# Nanobody design against a polymerase nucleotidyl transferase domain

The surface covered by this nanobody was a largely hydrophobic helix face, bordered by loops and a short strand carrying charged residues. It belongs to a polymerase nucleotidyl transferase domain-containing protein from Pseudomonadota. All structures here were predicted, and every outcome came from scoring their interfaces, with nothing measured.

Target sequence: MKRLPIDQETLKNLCQKYRIRRLALFGSVLKGTENLDSDIDLIVEFYQDTQPTLFDLVMMEEAFSKLMKRPVDLRTPAELSRYFRKQVLEEAEVQYESA

Starting nanobody: QVQLVESGGGLVQAGGSLRLSCAASGRITSSFDFGWFRQAPGKEREIVGAIDWSDGITYYADSVRGRVTISRDYAQNTVYLQMNSLKPEDTAVYYCAALDRREYEEKRGPRVKIYWGQGTQVTVSS

Computed backbone of the complex, before any changes:
């Protein structure tokens, strides 16, 4: 199981701040790469009453990237190809999930 | 390759109104989103609202909902922020922002960039 290069308490605090319900690591399956030396690909799910703008998503990417010291790409499930969405979600490794 | 210039800031009494303008130049396409942000002293920059350049659909942060309106003038490449019922807590530097949605969706090559203006000060006196 791969872990994000970030302190777990810091990760929890950021996810709570951004109203993230679930955050999961993916990428090697979709990109066909064995390493993550370029980007960290995350699937982000928000609470139902939260509707982030694209600005919010890009700024969240920047905040996570700064703390993880690597570029972070955030994707919502809706942004995944419908042909690969189920597989990606099933194979993603959860890094944070609220109760 | 995109430049944003805000104007219209100043000093206004609580309860008053103010209209900010953001003049955009450079390569503006239909895939752009524009936003207004603000940063009060000692606080993080926060979104006020956003507008899709092509269809004019808007979003507003809860803290300003009902008091602000974002609009655009397609012919003048200008985005506006109309602020009404201003409160002292609205005092901040206001920034115009833009990003190309297509660049975000493609996520290949150059990283997605948010273009920022230099900001315009709004001060609301009690």
């Amino acid at each position: 199981m791969k872990r994000l290069p970030i302190d777990q308490e810091t990760l929890k605090n950021l996810c709570q701040k951004y109203r993230i319900r679930r955050l999961a690591l993916f990428g090697s399956v979709l990109k066909g790469t064995e390493n993550l030396d370029s980007d960290i690909d995350l699937i982000v799910e928000f609470y139902q009453d939260t509707q982030p703008t694209l600005f919010d998503l890009v700024m969240m990417e920047e905040a996570f990237s700064k703390l993880m010291k690597r570029p972070v790409d955030l994707r919502t499930p809706a942004e995944l190809s419908r042909y690969f969405r189920k597989q990606v979600l099933e194979e993603a490794e959860v890094q944070y999930e609220s109760a | 390759q995109v430049q944003l210039v805000e104007s219209g800031g100043g000093l206004v009494q609580a309860g008053g109104s103010l209209r900010l303008s953001c003049a955009a130049s450079g390569r503006i396409t239909s895939s752009f989103d524009f936003g207004w942000f603000r940063q009060a002293p000692g606080k993080e920059r926060e979104i006020v609202g956003a507008i899709d350049w092509s269809d004019g659909i808007t979003y507003y942060a809860d803290s300003v909902r009902g008091r602000v309106t974002i609009s655009r003038d397609y012919a003048q490449n200008t985005v506006y922020l109309q602020m009404n019922s201003l409160k002292p807590e609205d005092t901040a530097v206001y920034y115009c922002a833009a990003l190309d949605r297509r660049e975000y969706e493609e996520k290949r090559g150059p990283r997605v960039k948010i273009y920022w203006g230099q900001g315009t000060q709004v001060t609301v006196s009690s």

Residues are numbered sequentially along each chain, without an antibody numbering scheme. In the starting model, binder residues from all three CDRs and the framework surrounded target F55, while CDR3 also covered target L54, V58 and M59. Each mutant was made from the best design so far, called the reference, and compared with it. The starting nanobody was the first reference.

## 1. R111->E and I114->R

Together, the CDR3 mutations R111->E and I114->R were predicted to be harmful, and the reference was kept. I114 had lain against target F55, V58 and M59, whereas R111 had no consistent partner. The mutant could not be placed reliably on the target. Putting a charge against three hydrophobic side chains is a plausible cause, although the charge reversal at 111 may have contributed.

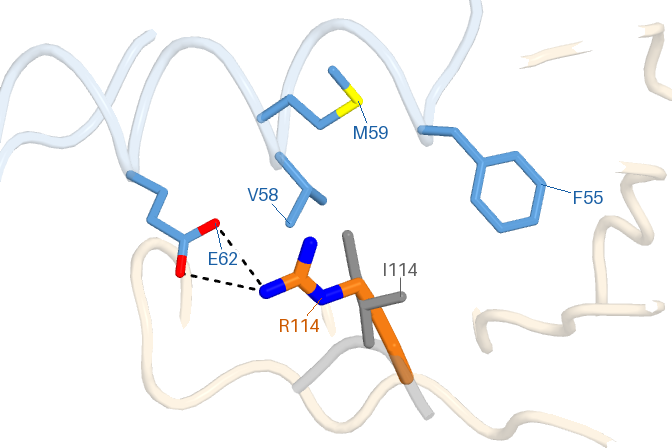
Binder I114->R near target F55, V58, M59 and E62, with the old side chain gray, the new one orange and target residues blue, as in all close-ups. In every panel, a dashed line is a polar contact in that particular model; the text goes by what most predictions agree on, which may be fewer bonds.

## 2. A97->Y

A97->Y, at the base of CDR3, was inferior by the score and was dropped. Tyrosine touched target F55 as alanine had, but binder D33 and A50 lost F55, and binder F37 lost target M59. New contacts from binder I47 to F55 and from binder R108 to target D73 and L74 did not compensate. The large ring probably crowded the space around F55.

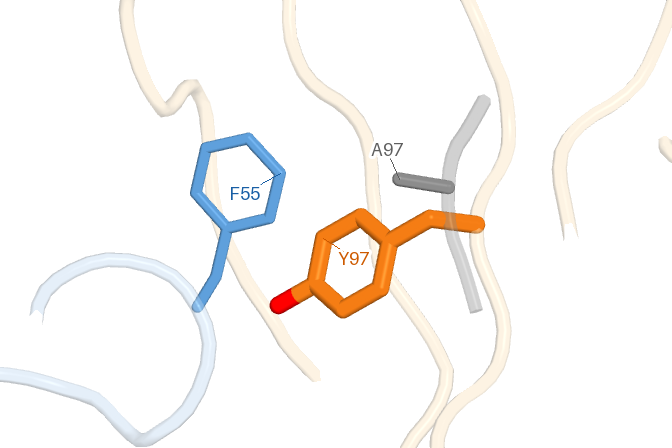
Binder A97->Y beside target F55.

## 3. K107->P and R111->P

Introducing K107->P and R111->P into CDR3 was predicted to be deleterious. K107 had formed a salt bridge with target E61 and rested against D73, near the like charge of R75. Proline there only grazed R75, position 111 still had no regular partner, and binder W116 lost target M59. Either the missing salt bridge or a stiffer loop could account for the result. Neither proline was kept.

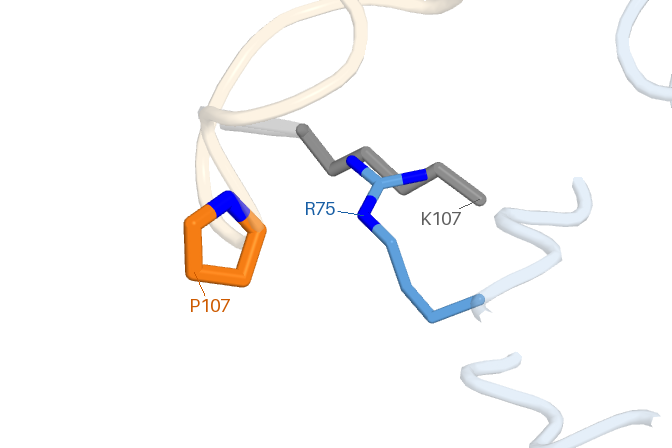
Binder K107->P near target R75, with the old binder overlaid on the new pose.

## 4. G35->R

The CDR1 mutation G35->R scored as inferior, leaving the reference unchanged. Glycine had made only marginal contact with target F55. Arginine lay against that ring and hydrogen-bonded to target T53, and binder P110 reached target D73. However, binder A50 lost F55 and binder Y59 lost T53, suggesting that the long side chain made its contacts at the expense of its neighbors.

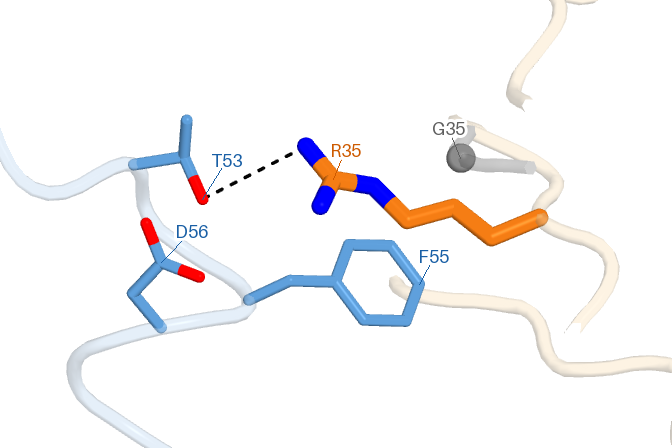
Binder G35->R with target T53, F55 and D56.

## 5. L99->A

L99->A in CDR3 was predicted to be beneficial, and this mutant became the reference. Alanine still touched both of leucine's partners, target L54 and F55. Binder D33 gained L54 and binder A50 gained target T53, while binder W116 lost target M59. The smaller side chain may have let CDR1 and CDR2 settle more closely around the start of the helix.

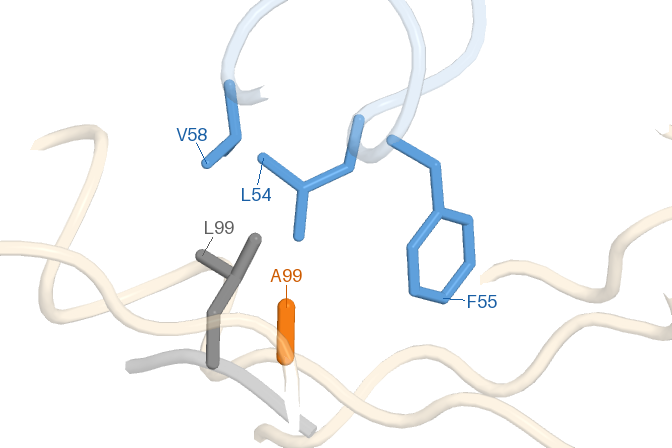
Binder L99->A beside target L54, F55 and V58.

## 6. A99->V and P110->R

The CDR3 pair A99->V and P110->R was predicted to be neutral and was not adopted. Valine kept the contacts with target L54 and F55, while arginine gave up proline's contact with target P71 and found no stable replacement. Binder D33 lost F55 and binder A50 lost target T53. Position 99 appeared to tolerate a modest increase in size, at least in this combination.

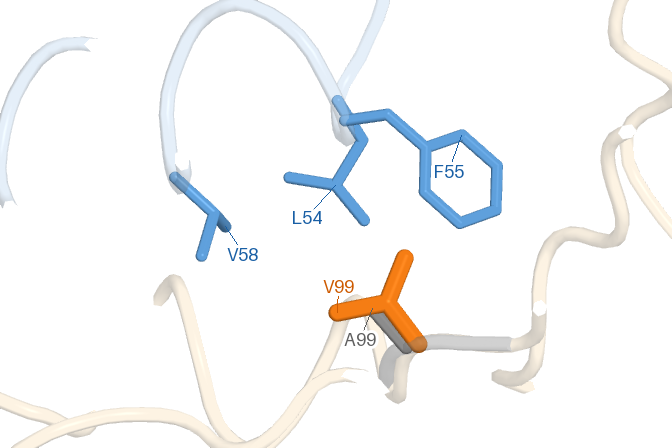
Binder A99->V beside target L54, F55 and V58.

## 7. K107->H and I114->V

Combining K107->H with I114->V gave a mutant that was inferior by the score, so A99 remained the only retained change. In this reference K107 merely brushed target R75, and histidine did the same. Valine at 114 held target F55 and V58 but no longer reached M59. Binder W116 regained M59, and binder A50 lost target T53. Reduced hydrophobic coverage from position 114 is a reasonable explanation, though the two mutations were not separated.

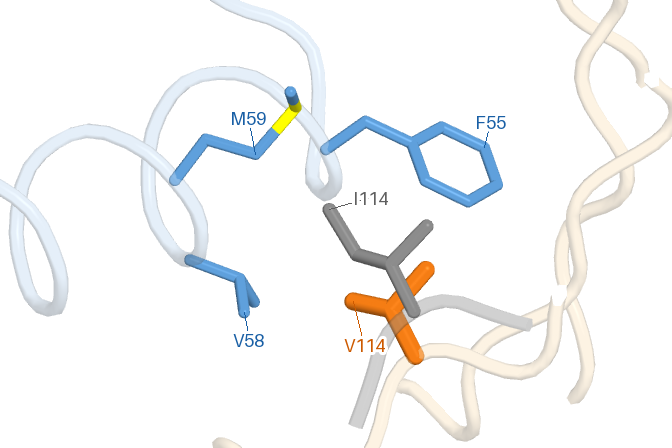
Binder I114->V facing target F55, V58 and M59.

## 8. G35->E and A98->G

G35->E in CDR1 with A98->G in CDR3 was predicted to be strongly deleterious and was discarded. Both original residues had sat at the edge of contact with target F55, and the mutant had no dependable binding pose. Glutamate may have forced a charge into a tight, nonpolar space, while glycine may have loosened the base of CDR3.

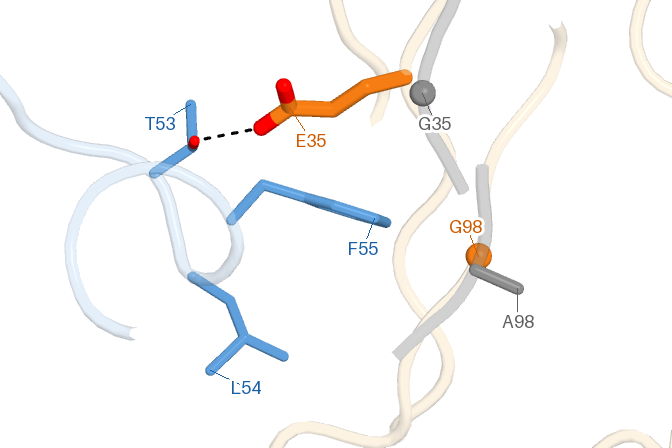
Binder G35->E and A98->G near target T53, L54 and F55.

## 9. D52->R and P110->R

D52->R in CDR2 and P110->R in CDR3 were predicted to be harmless but brought no gain, and the reference stood. Position 52 made no lasting target contact as either residue. Arginine at 110 traded the contact with target P71 for glancing approaches to D39 and E61, and binder W116 regained target M59. Neither added positive charge formed a salt bridge, which may explain the lack of effect.

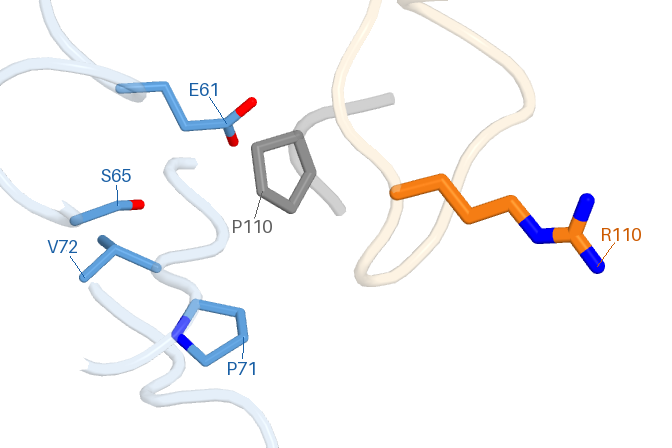
Binder P110->R near target E61, S65, P71 and V72.

## 10. Y104->N

On its own, Y104->N in CDR3 was predicted to be very harmful and was rejected. The tyrosine ring had covered target L54, L57 and V58, and with asparagine the complex could no longer be modelled with confidence. A short polar side chain cannot span that hydrophobic patch, so the ring probably served as an anchor for CDR3.

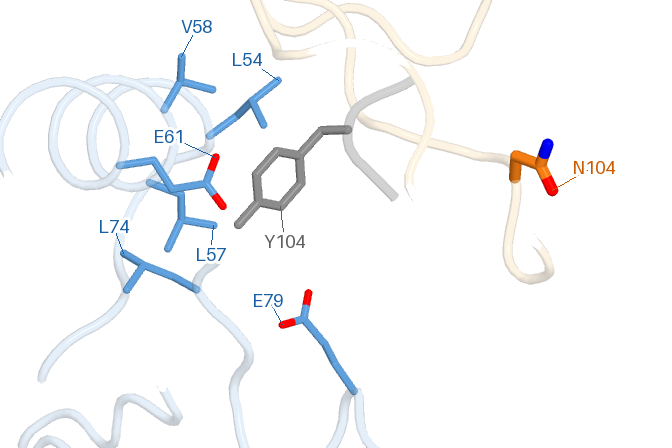
Binder Y104->N overlaid on the earlier design's pose, with target L54, L57, V58, E61, L74 and E79.

## 11. G35->S and R101->P

The mutant carrying G35->S in CDR1 and R101->P in CDR3 was far inferior by the score and was set aside. G35 had lightly touched target F55, and R101 had leaned on target L54. No convincing pose emerged for the mutant. Serine might have crowded position 35, or proline might have distorted CDR3, and the pairing left both possibilities open.

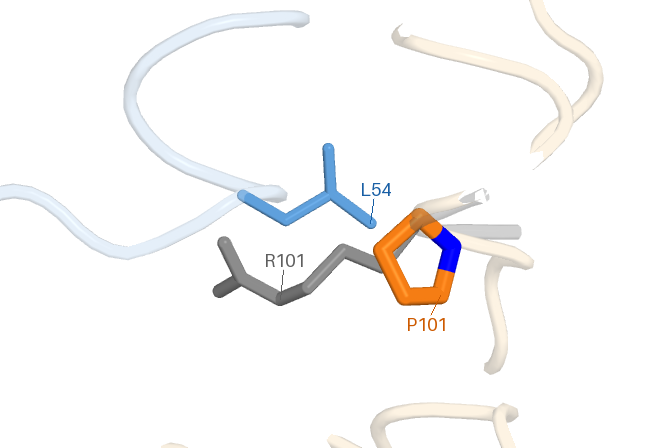
Binder R101->P next to target L54.

## 12. F34->R and E105->Y

F34->R in CDR1 together with E105->Y in CDR3 was predicted to be helpful, and both entered the reference alongside A99. Position 34 remained only marginally in contact with target F55. E105 had lacked a steady partner, whereas tyrosine lay against target E79. Binder R101 lost target L54. Replacing a negative charge near an acidic target residue with a neutral ring may have helped, but neither mutation was tested alone.

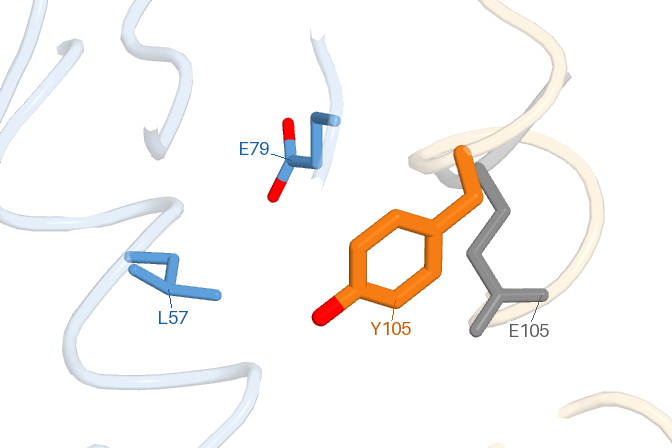
Binder E105->Y with target L57 and E79.

## 13. D33->N

The score was essentially unchanged by D33->N in CDR1, and aspartate stayed. Aspartate had touched target L54 and F55, while asparagine touched only L54. The two side chains are similar in shape, and the result suggested that neither the negative charge nor this F55 contact mattered much.

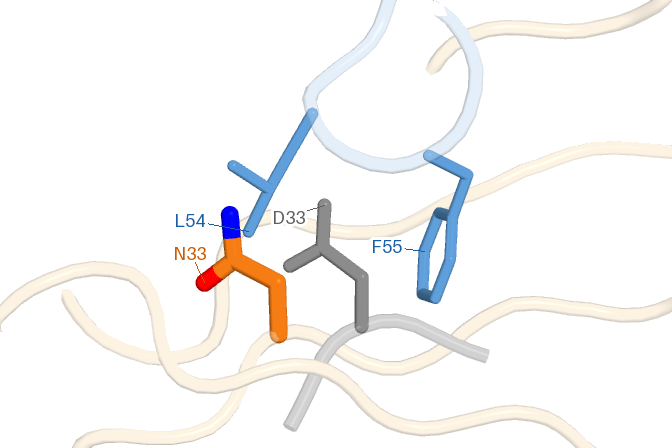
Binder D33->N beside target L54 and F55.

## 14. K107->V and K113->F

A strongly deleterious effect was predicted for the CDR3 pair K107->V and K113->F, which was not carried forward. In this reference K107 formed a salt bridge with target E61 and lay against R75, while K113 just skimmed target V58. The mutant's position on the target was uncertain. Valine cannot make that salt bridge, and removing two lysines may have reduced attraction to this partly acidic surface, though the new phenylalanine could also have been responsible.

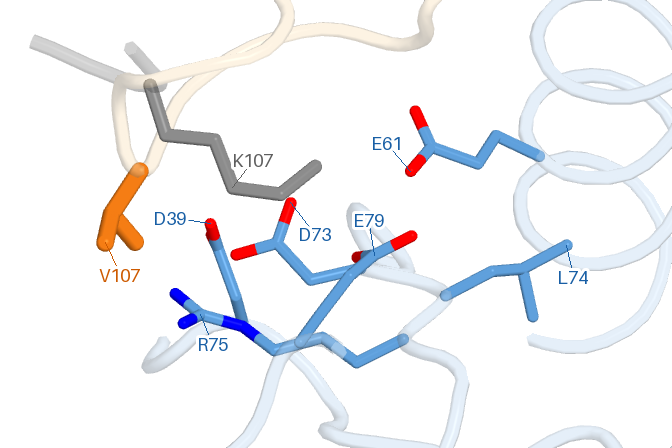
Binder K107->V overlaid on the earlier design's pose, with target D39, E61, D73, L74, R75 and E79.

## 15. K107->R and K113->L

K107->R with K113->L was predicted to be neutral, so both lysines remained. Arginine preserved the salt bridge to target E61, added another to D73 and hydrogen-bonded to the L74 backbone. It also sat close to the positive target R75, which may have offset those gains. Leucine at 113 made no persistent contact. Set beside the previous mutant, this suggested that charge mattered more at 107 than at 113.

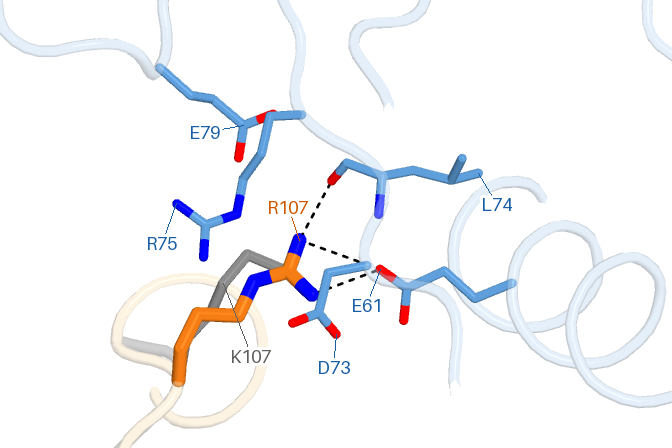
Binder K107->R with target E61, D73, L74, R75 and E79.

## 16. A97->V and Y104->L

With A97->V and Y104->L in CDR3, the design was markedly inferior by the score and was abandoned. Y104 had covered target L54, L57, V58 and E61 and hydrogen-bonded to E61. The pose shifted, leaving leucine against only L54 and E79. Valine at 97 still touched target F55, while binder V112 gained L54 and binder D33 lost it. As with asparagine at 104, losing the ring's reach was a likely cause, although extra bulk at 97 may have added to it.

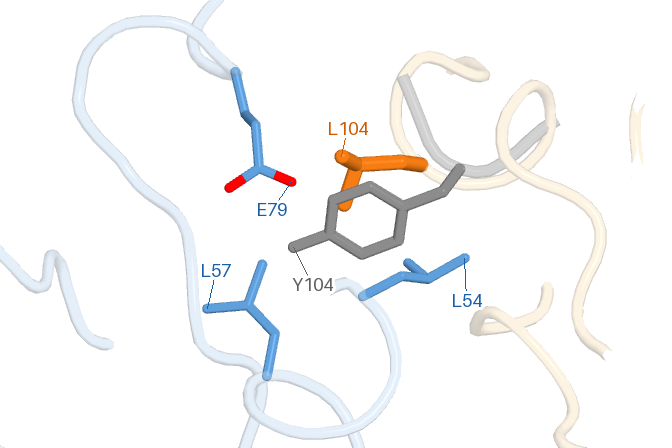
Binder Y104->L near target L54, L57 and E79, with the old binder overlaid on the new pose.

## 17. G35->Y

G35->Y in CDR1 was predicted to be severely harmful, and glycine was retained. Glycine had hardly met target F55, yet tyrosine left the complex without a credible pose. Every mutant with a side chain here scored below its reference, which suggested that the value of glycine lay in the room it left for F55. Flexible arginine could perhaps bend toward target T53 in a way that a rigid ring could not.

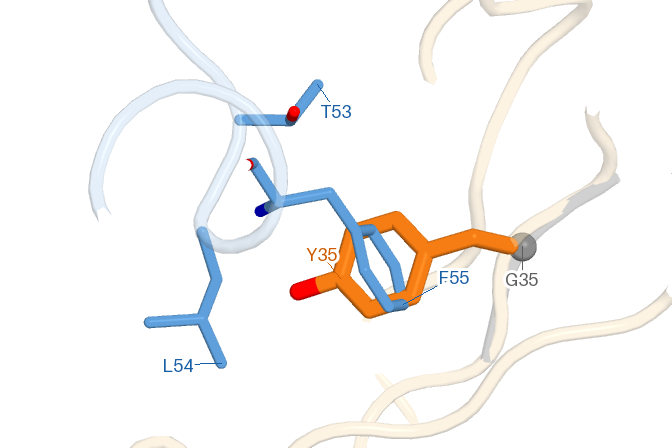
Binder G35->Y overlaid on the earlier design's pose, with target T53, L54 and F55.

## 18. P110->G and V112->A

The CDR3 mutations P110->G and V112->A were superior by the score, and both joined the reference. P110 had by then no regular target contact, whereas glycine made a backbone hydrogen bond to target E61. Alanine at 112 sat against target V58, which valine had only brushed. Binder R108 gained a salt bridge to E61 and contact with target D73, and binder R101 regained target L54, while binder Y105 lost target E79. The smaller residues probably let the loop lie closer to the target, though their separate shares are unknown.

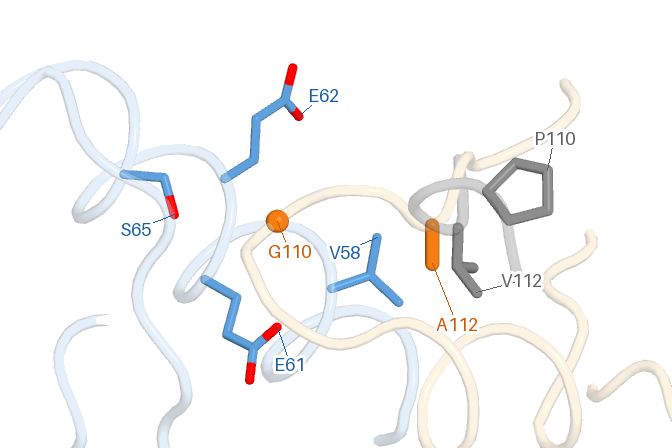
Binder P110->G and V112->A near target V58, E61, E62 and S65, with the old binder overlaid on the new pose.

## The best design and what the target favors

Mutant 18 was the best design overall, carrying F34->R, L99->A, E105->Y, P110->G and V112->A. It was far superior to the start by the score, and its interface was predicted with confidence.

Final nanobody: QVQLVESGGGLVQAGGSLRLSCAASGRITSSFDRGWFRQAPGKEREIVGAIDWSDGITYYADSVRGRVTISRDYAQNTVYLQMNSLKPEDTAVYYCAAADRREYYEKRGGRAKIYWGQGTQVTVSS

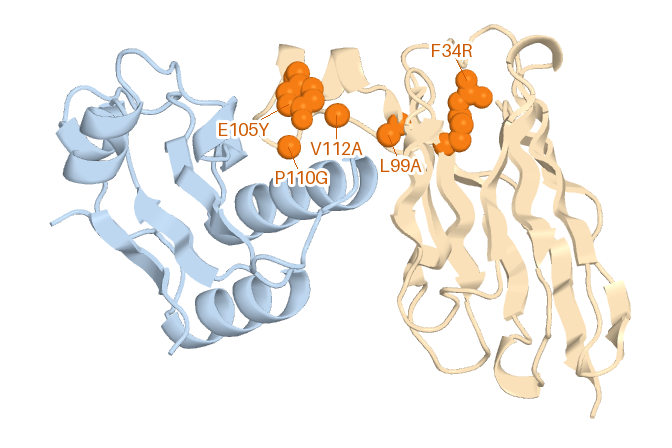
The final complex, with the target pale blue, the binder pale orange and side chains that differ from the start shown as orange spheres.

The predictions favored a roomy, mostly nonpolar pocket for target F55. Binder F37, A50, A97, A99 and I114 lined it, with glycine at 35 and small residues at 97 and 99 apparently leaving the necessary space. Isoleucine at 114 also spanned target V58 and M59, and binder I47, A50 and Y59 covered target T53. Tyrosine was preferred at 104, where it lay across target L54, L57 and V58 and hydrogen-bonded to E61.

Along the acidic border, the models favored positive side chains and an accessible CDR3 backbone. Binder R108 formed salt bridges with target E61 and E79, and binder R111 with target D39. The backbone of binder G109 hydrogen-bonded to target E61, S65, V72 and D73, with G110 and A112 also fitting close to the helix. Lysine or arginine suited position 107, although K107 was not among the final contacts.

The predictions argued against bulk at 35 or 97 and against replacing the ring at 104. Less directly, because the evidence came from paired mutations, they also disfavored a charged or shorter residue at 114 and the loss of positive charge at 107.